Biochemist: The target is a PD-(D/E)XK endonuclease-like domain-containing protein from unclassified Candidatus Bathyarchaeota, or possibly one domain of it: MARYHSGRRHEEKVMNRYKKYPRIHSSRSLRIDIIIFSENGTTKLVECKRCSQDQMYIYPDDLRILAHYYYRLIELGHKPQMILSLWFPKRRITREVILDPELVAKNAPLKFELKGNRLYRCSIVSPKKRK

The starting design is a 91-residue minibinder: MSFFELLMNPKVRDLFAQAAPEFAEFIRNVDNAKSKEEILEVFEEYKKLLKKNKKELDKILKGDGKKQAKKVMDAFLSLAELFVKDKLKNQ

The two are predicted to dock like this:
């Protein structure tokens, strides 16, 4: 029996959600989990993360390849999006977040927390949480 | 014109449905290539395929719908180019 990873199941759920769009379930060579092609050539670059608890830290290295393609596509005149798909299996909830490029450019860890059915981004991992 | 309005045309729907498998085959062919020259040949063949798809869109769409649909093909091309550039750099 082939071993089935829970991350693969999550990615298949995302693929099915976008079944009417041209979409790529990526190989290791491309190193982006899912790419979706939508209106006016908008390209959704999707990173899928499994969150075993009600909170998740996303580190800059997790987003390095996603950001690389995002900015390269911007330079070529496209309108890409960086999307996190966060799966919380204990709560049986999946949430998508469109990442703010300015936030990603800060190159600092991001924290997401699920409270009830709502996902919150927490301002953390900066030594100074002042605005 | 909305993306879903484009997909009401069965020929457009078929072209878009084929675009992702065609890109996946391109990725596999680049991964299996044995030299930088072979990678570039695979890329040239993929570019020809995308050009053919854009010509088909010219035949079946006009105005804003044509522009939107061709931008999808342009996005595939841009991703293919970026992948090839990264692959050649990391040989």
């Amino acid at each position: 029996m082939a071993r089935y990873h829970s991350g693969r199941r999550h990615e298949e759920k995302v693929m099915n959600r976008y079944k009417k769009y041209p979409r790529i379930h990526s190989s290791r060579s491309l190193r982006i989990d899912i790419i979706i092609f939508s209106e006016n050539g908008t390209t959704k670059l999707v990173e899928c993360k499994r969150c075993s608890q009600d909170q998740m830290y996303i580190y800059p290295d997790d987003l390095r390849i996603l950001a690389h393609y995002y900015y390269r596509l911007i330079e070529l005149g496209h309108k890409p999006q960086m999307i996190l798909s966060l799966w919380f299996p204990k709560r049986r909830i999946t949430r998508e977040v469109i990442l703010d490029p300015e936030l990603v450019a800060k190159n600092a860890p991001l924290k997401f927390e699920l409270k009830g059915n709502r996902l919150y981004r927490c301002s953390i991992v900066s030594p100074k949480k002042r605005k | 014109m909305s993306f879903f309005e484009l997909l009401m045309n069965p020929k457009v729907r078929d072209l878009f449905a084929q675009a992702a498998p065609e890109f996946a085959e391109f990725i596999r062919n680049v991964d299996n290539a044995k030299s930088k020259e072979e990678i570039l040949e695979v890329f040239e063949e993929y570019k020809k395929l995308l050009k053919k798809n854009k010509k088909e869109l010219d035949k079946i769409l006009k105005g804003d719908g044509k522009k939107q649909a061709k931008k999808v093909m342009d996005a595939f091309l841009s991703l293919a180019e970026l992948f090839v550039k990264d692959k050649l750099k990391n040989q």

Where do they meet?

Structural biologist: Binder helix 4 lies across a largely hydrophobic patch formed by target Ile35, Phe37, Tyr69, Leu73 and Leu76. Helices 1 and 2 reach the target loops around Pro22 and Leu30. Every structure and binding outcome we discuss comes from computation rather than experiment.

Biochemist: What happens with alanine 20 to aspartate in binder helix 2, plus leucine 79 to glutamate in helix 4?

Structural biologist: Computed binding goes down sharply. Ala20 grazes target Arg23 and Ile24, while Leu79 rests against target Ile35, Phe37, Tyr69 and Leu73. The mutant cannot be placed reliably. Burying a carboxylate in that patch is probably costly, though either mutation could contribute.

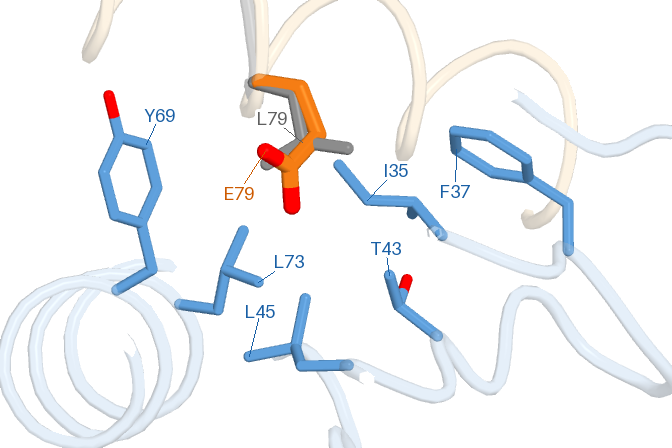
Leucine 79 to glutamate, laid onto the earlier pose near target Phe37 and Tyr69, with the old side chain gray, the new one orange and target residues blue. In every panel, a dashed line is a polar contact in that particular model; the description keeps to bonds found in a majority of the models.

Biochemist: And phenylalanine 3 to methionine in helix 1, with phenylalanine 83 to tyrosine in helix 4?

Structural biologist: Predicted binding is essentially unchanged, so the start remains the running best. Met3 keeps the contacts with target Tyr21, Pro22, Ser38 and Glu39, adding a hydrogen bond from its backbone to that glutamate. Either ring at 83 covers target Ser29 and Leu30. Similar packing may explain the tie.

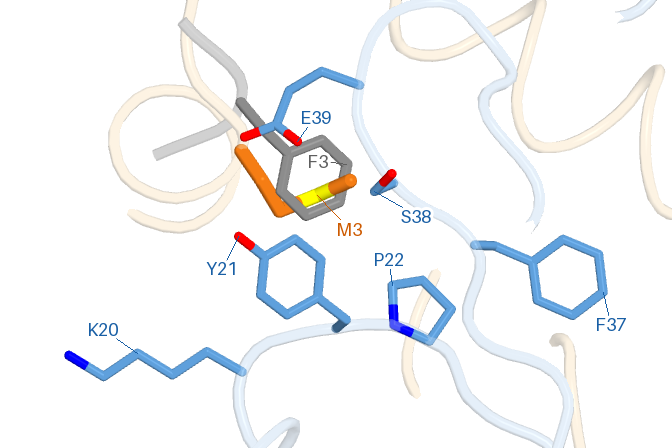
Phenylalanine 3 to methionine, beside target Tyr21, Pro22 and Glu39.

Biochemist: What about serine 78 to arginine and lysine 85 to isoleucine, both in helix 4?

Structural biologist: That is a much poorer predicted binder. Ile85 removes a positive charge near target Arg72, but Arg78 lacks serine's hydrogen bond to target His78, and binder Lys89 now approaches the same target arginine. The mutant may lose a bond without escaping repulsion.

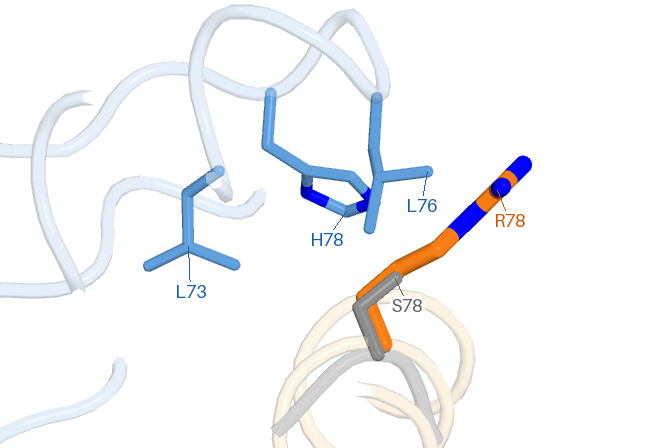
Serine 78 to arginine, with target Leu73, Leu76 and His78.

Biochemist: How does phenylalanine 3 to tyrosine fare with leucine 79 to phenylalanine?

Structural biologist: Predicted binding is improved, and both mutations enter the running best. Tyr3 gives up target Pro22 and Ser38 but hydrogen-bonds to the backbone of target Lys20. Phe79 trades target Phe37 for Leu30, Thr43 and Leu45, plausibly filling the patch more fully. Binder Gln68 also gains a bond to the backbone of target Asn40. Neither mutation can take sole credit.

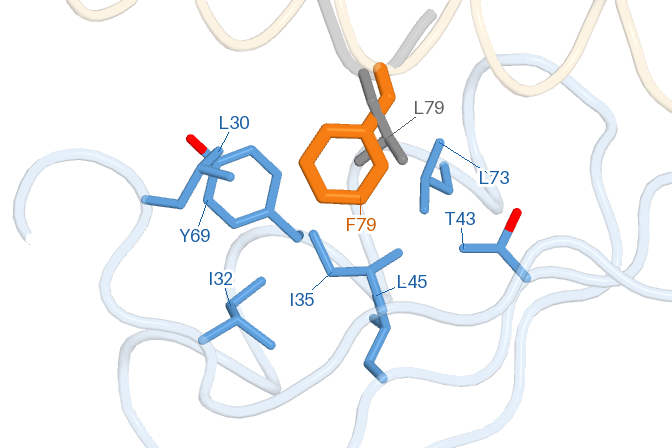
Leucine 79 to phenylalanine, among target Leu30, Ile35, Leu45 and Tyr69.

Biochemist: From there, what about serine 78 to valine and aspartate 86 to leucine in helix 4?

Structural biologist: Predicted binding is greatly reduced, and no dependable pose emerges. Ser78 hydrogen-bonds to target His78, while Asp86 bonds to target His68 and Tyr69 and forms a salt bridge with Arg72. Hydrocarbon side chains can do none of this, which likely matters.

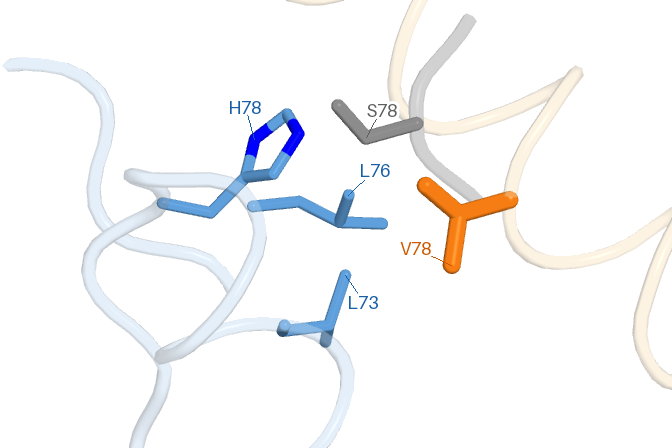
Serine 78 to valine, near target Leu76 and His78.

Biochemist: On the same helix, alanine 75 to methionine with serine 78 to alanine?

Structural biologist: Computed binding goes down a long way. Ala75 sits against target Phe37 and Gly41, whereas methionine reaches Phe37, Thr43 and His78. Ala78 loses the hydrogen bond to that histidine. Binder Tyr3 and Gln68 also lose their bonds to the target backbone, suggesting that the binder shifts.

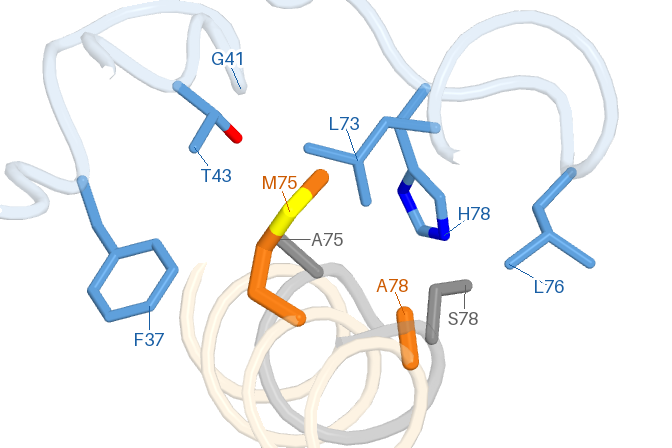
Alanine 75 to methionine and serine 78 to alanine, with target Phe37, Thr43 and His78.

Biochemist: What comes of phenylalanine 4 to methionine in helix 1 and isoleucine 27 to phenylalanine in helix 2?

Structural biologist: The mutant is a far poorer predicted binder. Phe4 leans on target Lys20, which methionine only brushes. Position 27 still meets target Leu30, but binder Tyr3 switches its hydrogen bond from the backbone of target Lys20 to that of Phe37. Helix 1 may be seated less well.

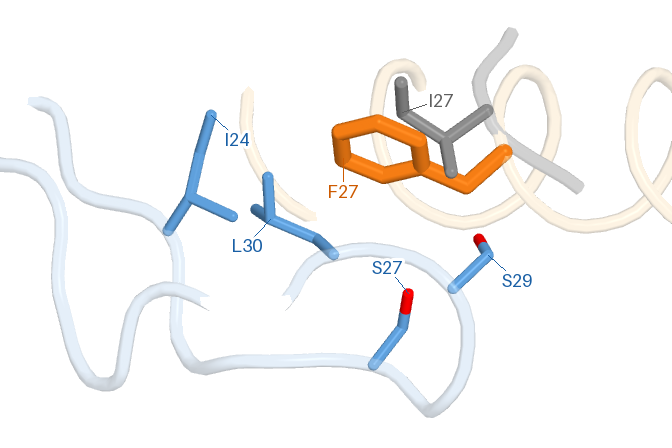
Isoleucine 27 to phenylalanine, near target Ile24 and Leu30.

Biochemist: And aspartate 74 to phenylalanine with phenylalanine 79 to tryptophan, in helix 4?

Structural biologist: Predicted binding is reduced. Phe74 settles against target His78, which aspartate hardly reaches, and Trp79 exchanges target Leu30 for Ile32 and Phe37. Meanwhile binder Asp86 loses its bond to target His68. The extra bulk may disturb the helix further along.

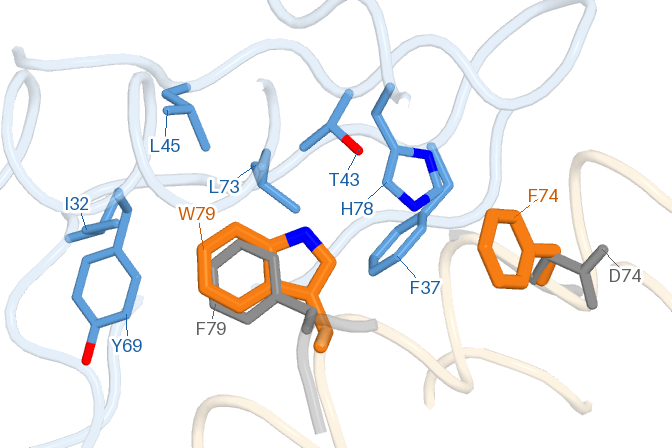
Phenylalanine 79 to tryptophan and aspartate 74 to phenylalanine, with target Ile32, Phe37 and His78.

Biochemist: What about tyrosine 3 to isoleucine, plus glutamate 44 to lysine in helix 3?

Structural biologist: Computed binding goes down steeply. Ile3 still touches target Tyr21 and Glu39 but has no hydroxyl for the Lys20 backbone. Position 44 makes no lasting target contact in either form, so I suspect the lost tyrosine, though the charge reversal could act indirectly.

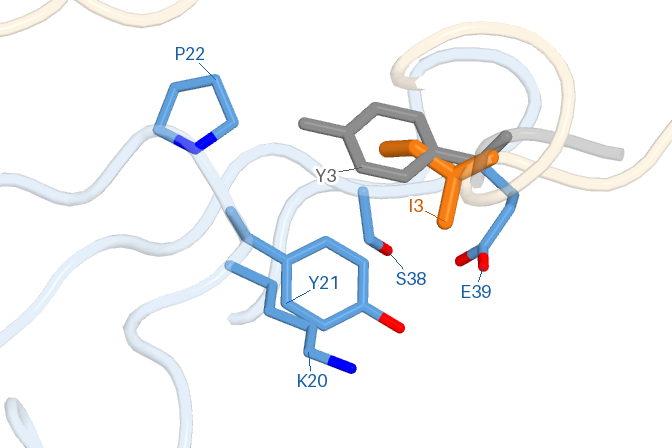
Tyrosine 3 to isoleucine, beside target Lys20, Tyr21 and Glu39.

Biochemist: How about phenylalanine 16 to tyrosine in helix 2, with phenylalanine 79 to glutamate?

Structural biologist: It is a much poorer predicted binder, with a different pose. Position 16 moves from skimming target Pro22 to meeting Ser29, Leu30 and Tyr69. Glu79 leaves the hydrophobic patch for target Arg23 and Ile24, consistent with that patch disfavoring a charge.

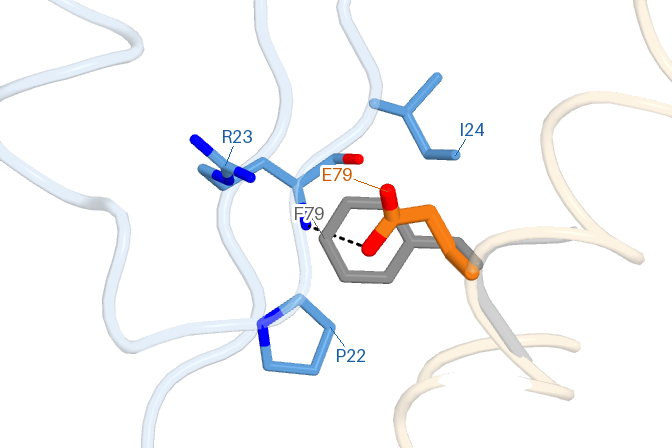
Phenylalanine 79 to glutamate, with the old binder laid onto the new pose near target Pro22, Arg23 and Ile24.

Biochemist: And tyrosine 3 to phenylalanine, with glutamine 68 to isoleucine in helix 4?

Structural biologist: Predicted binding is strongly reduced. Phe3 keeps a ring against target Tyr21 but cannot bond to the Lys20 backbone. Ile68 loses glutamine's bond to target Asn40 and scarcely reaches it. Both polar groups vanish together, so their contributions cannot be separated.

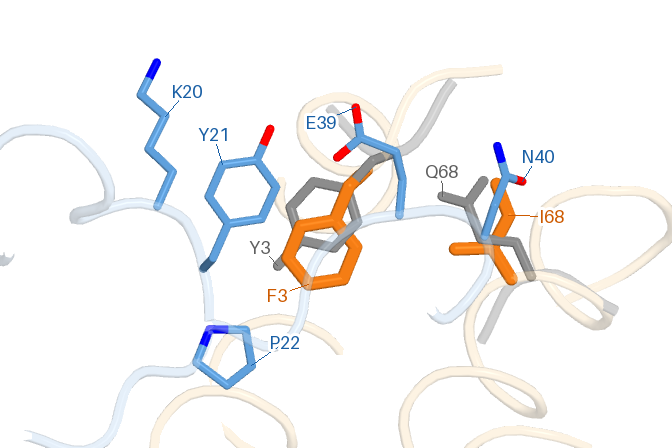
Tyrosine 3 to phenylalanine and glutamine 68 to isoleucine, with target Lys20, Tyr21 and Asn40.

Biochemist: What does lysine 52 to glycine in helix 3 do alongside phenylalanine 79 to leucine?

Structural biologist: Computed binding goes down heavily. Leu79 regains target Phe37 but gives up Leu30, Thr43, Leu45 and Leu73, while binder Tyr3, Gln68 and Asp86 lose hydrogen bonds. Neither residue at 52 holds onto the target, but glycine could destabilize its helix and compound the thinner packing.

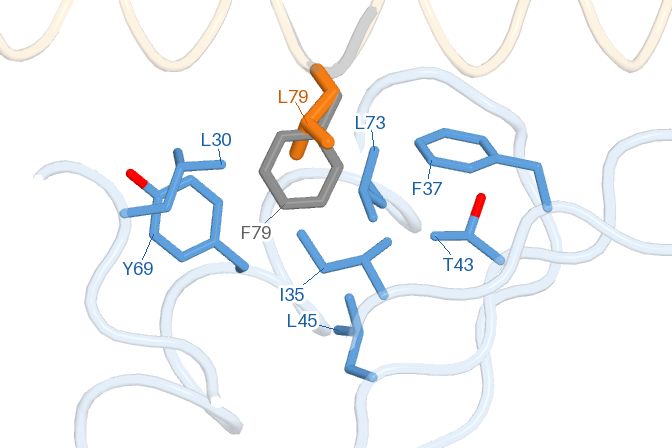
Phenylalanine 79 to leucine, among target Ile35, Phe37, Leu45 and Tyr69.

Biochemist: What about tyrosine 3 to isoleucine, with phenylalanine 76 to tyrosine in helix 4?

Structural biologist: Predicted binding is greatly reduced. Ile3 again cannot bond to target Lys20. Tyr76 keeps target Phe37 but swaps Pro22 for Ile24, and binder Lys71 leaves target Asn40 and nears target Lys79. Repulsion may add to the cost of the missing bond.

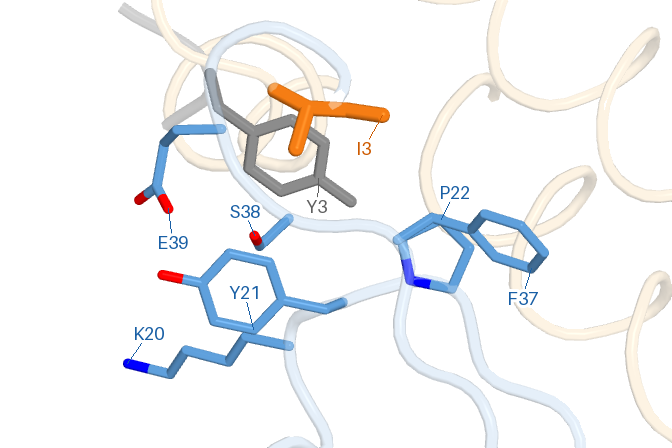
Tyrosine 3 to isoleucine, near target Tyr21, Pro22 and Ser38.

Biochemist: And phenylalanine 79 to methionine with leucine 82 to isoleucine, a helical turn away?

Structural biologist: Computed binding goes up, making this the running best. Met79 retains target Leu45, Tyr69 and Leu73 and picks up Phe37, while releasing Leu30, Ile35 and Thr43. Ile82 keeps leucine's partners, target Tyr69, Arg72, Leu73 and Leu76. Hydrogen bonds from binder Gln68 to target Asn40 and from binder Asp86 to target Tyr69 disappear, so the contacts alone don't explain the gain. Flexible methionine beside branched isoleucine may simply fit more comfortably.

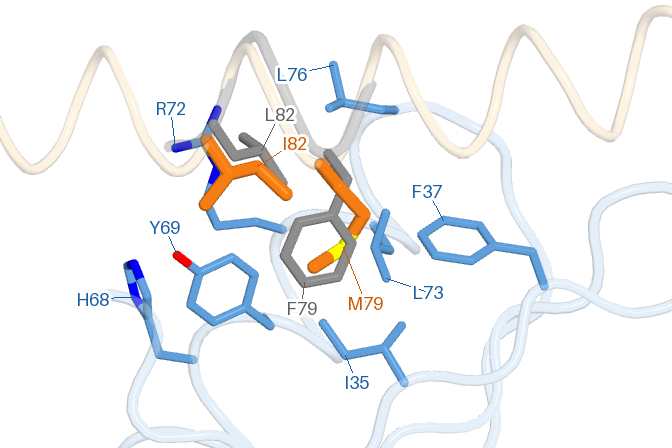
Phenylalanine 79 to methionine and leucine 82 to isoleucine, with target Phe37, Tyr69, Arg72 and Leu73.

Biochemist: On that background, phenylalanine 23 to tyrosine and isoleucine 27 to phenylalanine in helix 2?

Structural biologist: The pair gives a poorer predicted binder. Phe23 rests on target Ile24, whereas Tyr23 finds no stable partner, perhaps because its hydroxyl prefers water. Phe27 meets target Leu30 just as isoleucine does, gaining no new partner for its size.

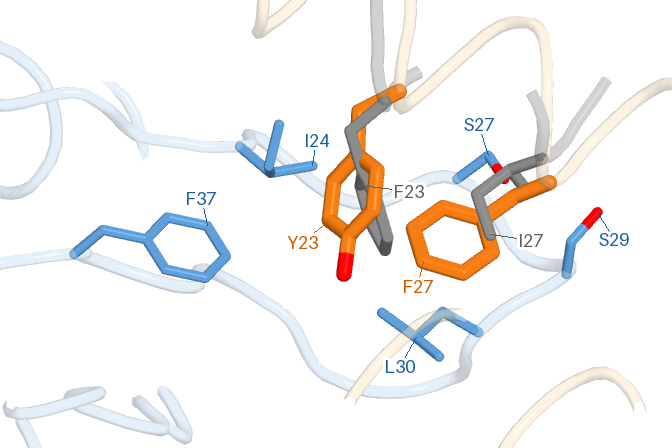
Isoleucine 27 to phenylalanine and phenylalanine 23 to tyrosine, near target Ile24 and Leu30.

Biochemist: How does tyrosine 3 to phenylalanine fare with alanine 20 to histidine?

Structural biologist: Predicted binding is reduced. His20 trades alanine's contact with target Pro22 for packing against target His25 and a bond to its backbone. Phe3 loses the bond to target Lys20, and binder Phe4 lets go of that lysine too. The gains apparently fail to cover the losses.

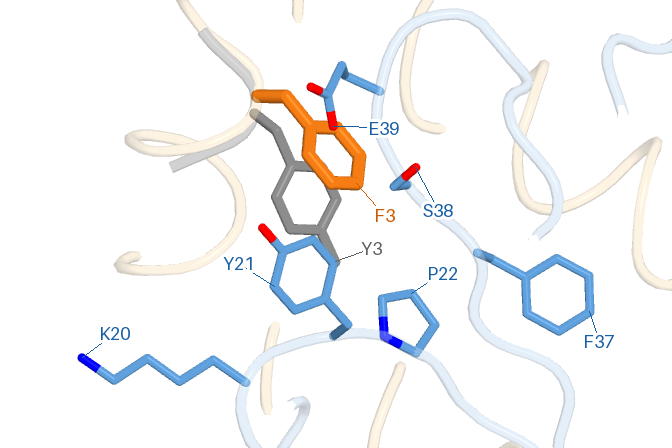
Tyrosine 3 to phenylalanine, beside target Lys20, Tyr21 and Ser38.

Biochemist: What about alanine 75 to valine with serine 78 to alanine?

Structural biologist: Computed binding goes down. Val75 adds target Thr43 and His78 to its partners, but Ala78 cannot hydrogen-bond to that histidine, and binder Met79 loses target Leu45. The added packing seems an inadequate substitute.

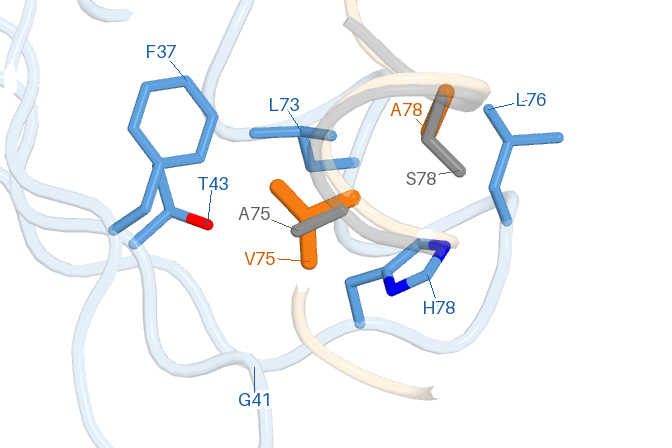
Alanine 75 to valine and serine 78 to alanine, with target Phe37, Gly41 and His78.

Biochemist: And phenylalanine 23 to tryptophan with serine 78 to alanine?

Structural biologist: This mutant is a poorer predicted binder. Trp23 keeps target Ile24 and extends to Leu30, but binder Ile27 loses that leucine, perhaps displaced by the larger ring. Ala78 still touches target His78, again without a hydrogen bond.

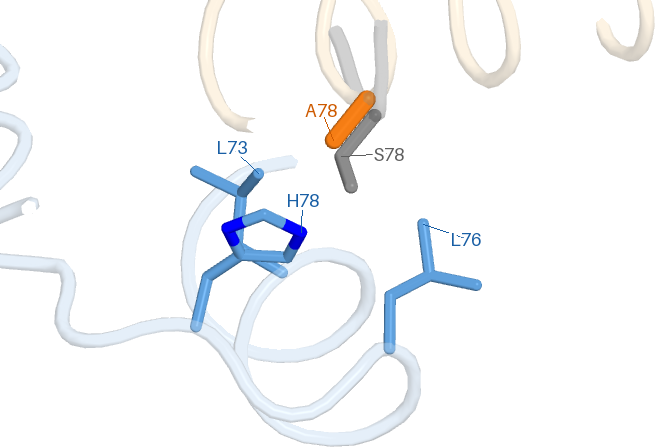
Serine 78 to alanine, near target Leu73, Leu76 and His78.

Biochemist: Which design is best overall?

Structural biologist: The one carrying phenylalanine 3 to tyrosine, leucine 79 to methionine by way of phenylalanine, and leucine 82 to isoleucine. It is a far better predicted binder than the start, with a confidently modelled interface: MSYFELLMNPKVRDLFAQAAPEFAEFIRNVDNAKSKEEILEVFEEYKKLLKKNKKELDKILKGDGKKQAKKVMDAFLSMAEIFVKDKLKNQ

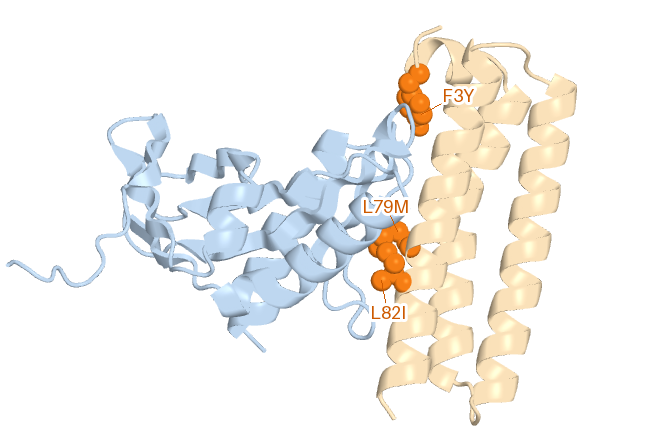
The final complex, with the target pale blue, the binder pale orange and side chains that differ from the start as orange spheres.

Biochemist: So what does this target want from a binder?

Structural biologist: Every mutant pairs two mutations, so preferences at single positions are inferences. The predictions favor a hydrophobic face on helix 4, with Met79 and Ile82 together covering target Phe37, Leu45, Tyr69, Leu73 and Leu76, supported by binder Phe76 and a small Ala75. On helix 2, they favor keeping Phe23 and Ile27 against target Ile24 and Leu30.

Around that core they favor polar partners: Tyr3 for the backbone of target Lys20, Ser78 for target His78, Asp86 for target His68, and Gln68 beside target Asn40. Every mutant that replaces Tyr3 or Ser78 is a poorer predicted binder.

They disfavor a negative charge at binder position 79, hydrocarbon replacements for those polar residues, and extra bulk at 23, 27 or 75. Touching more target residues does not by itself improve predicted binding.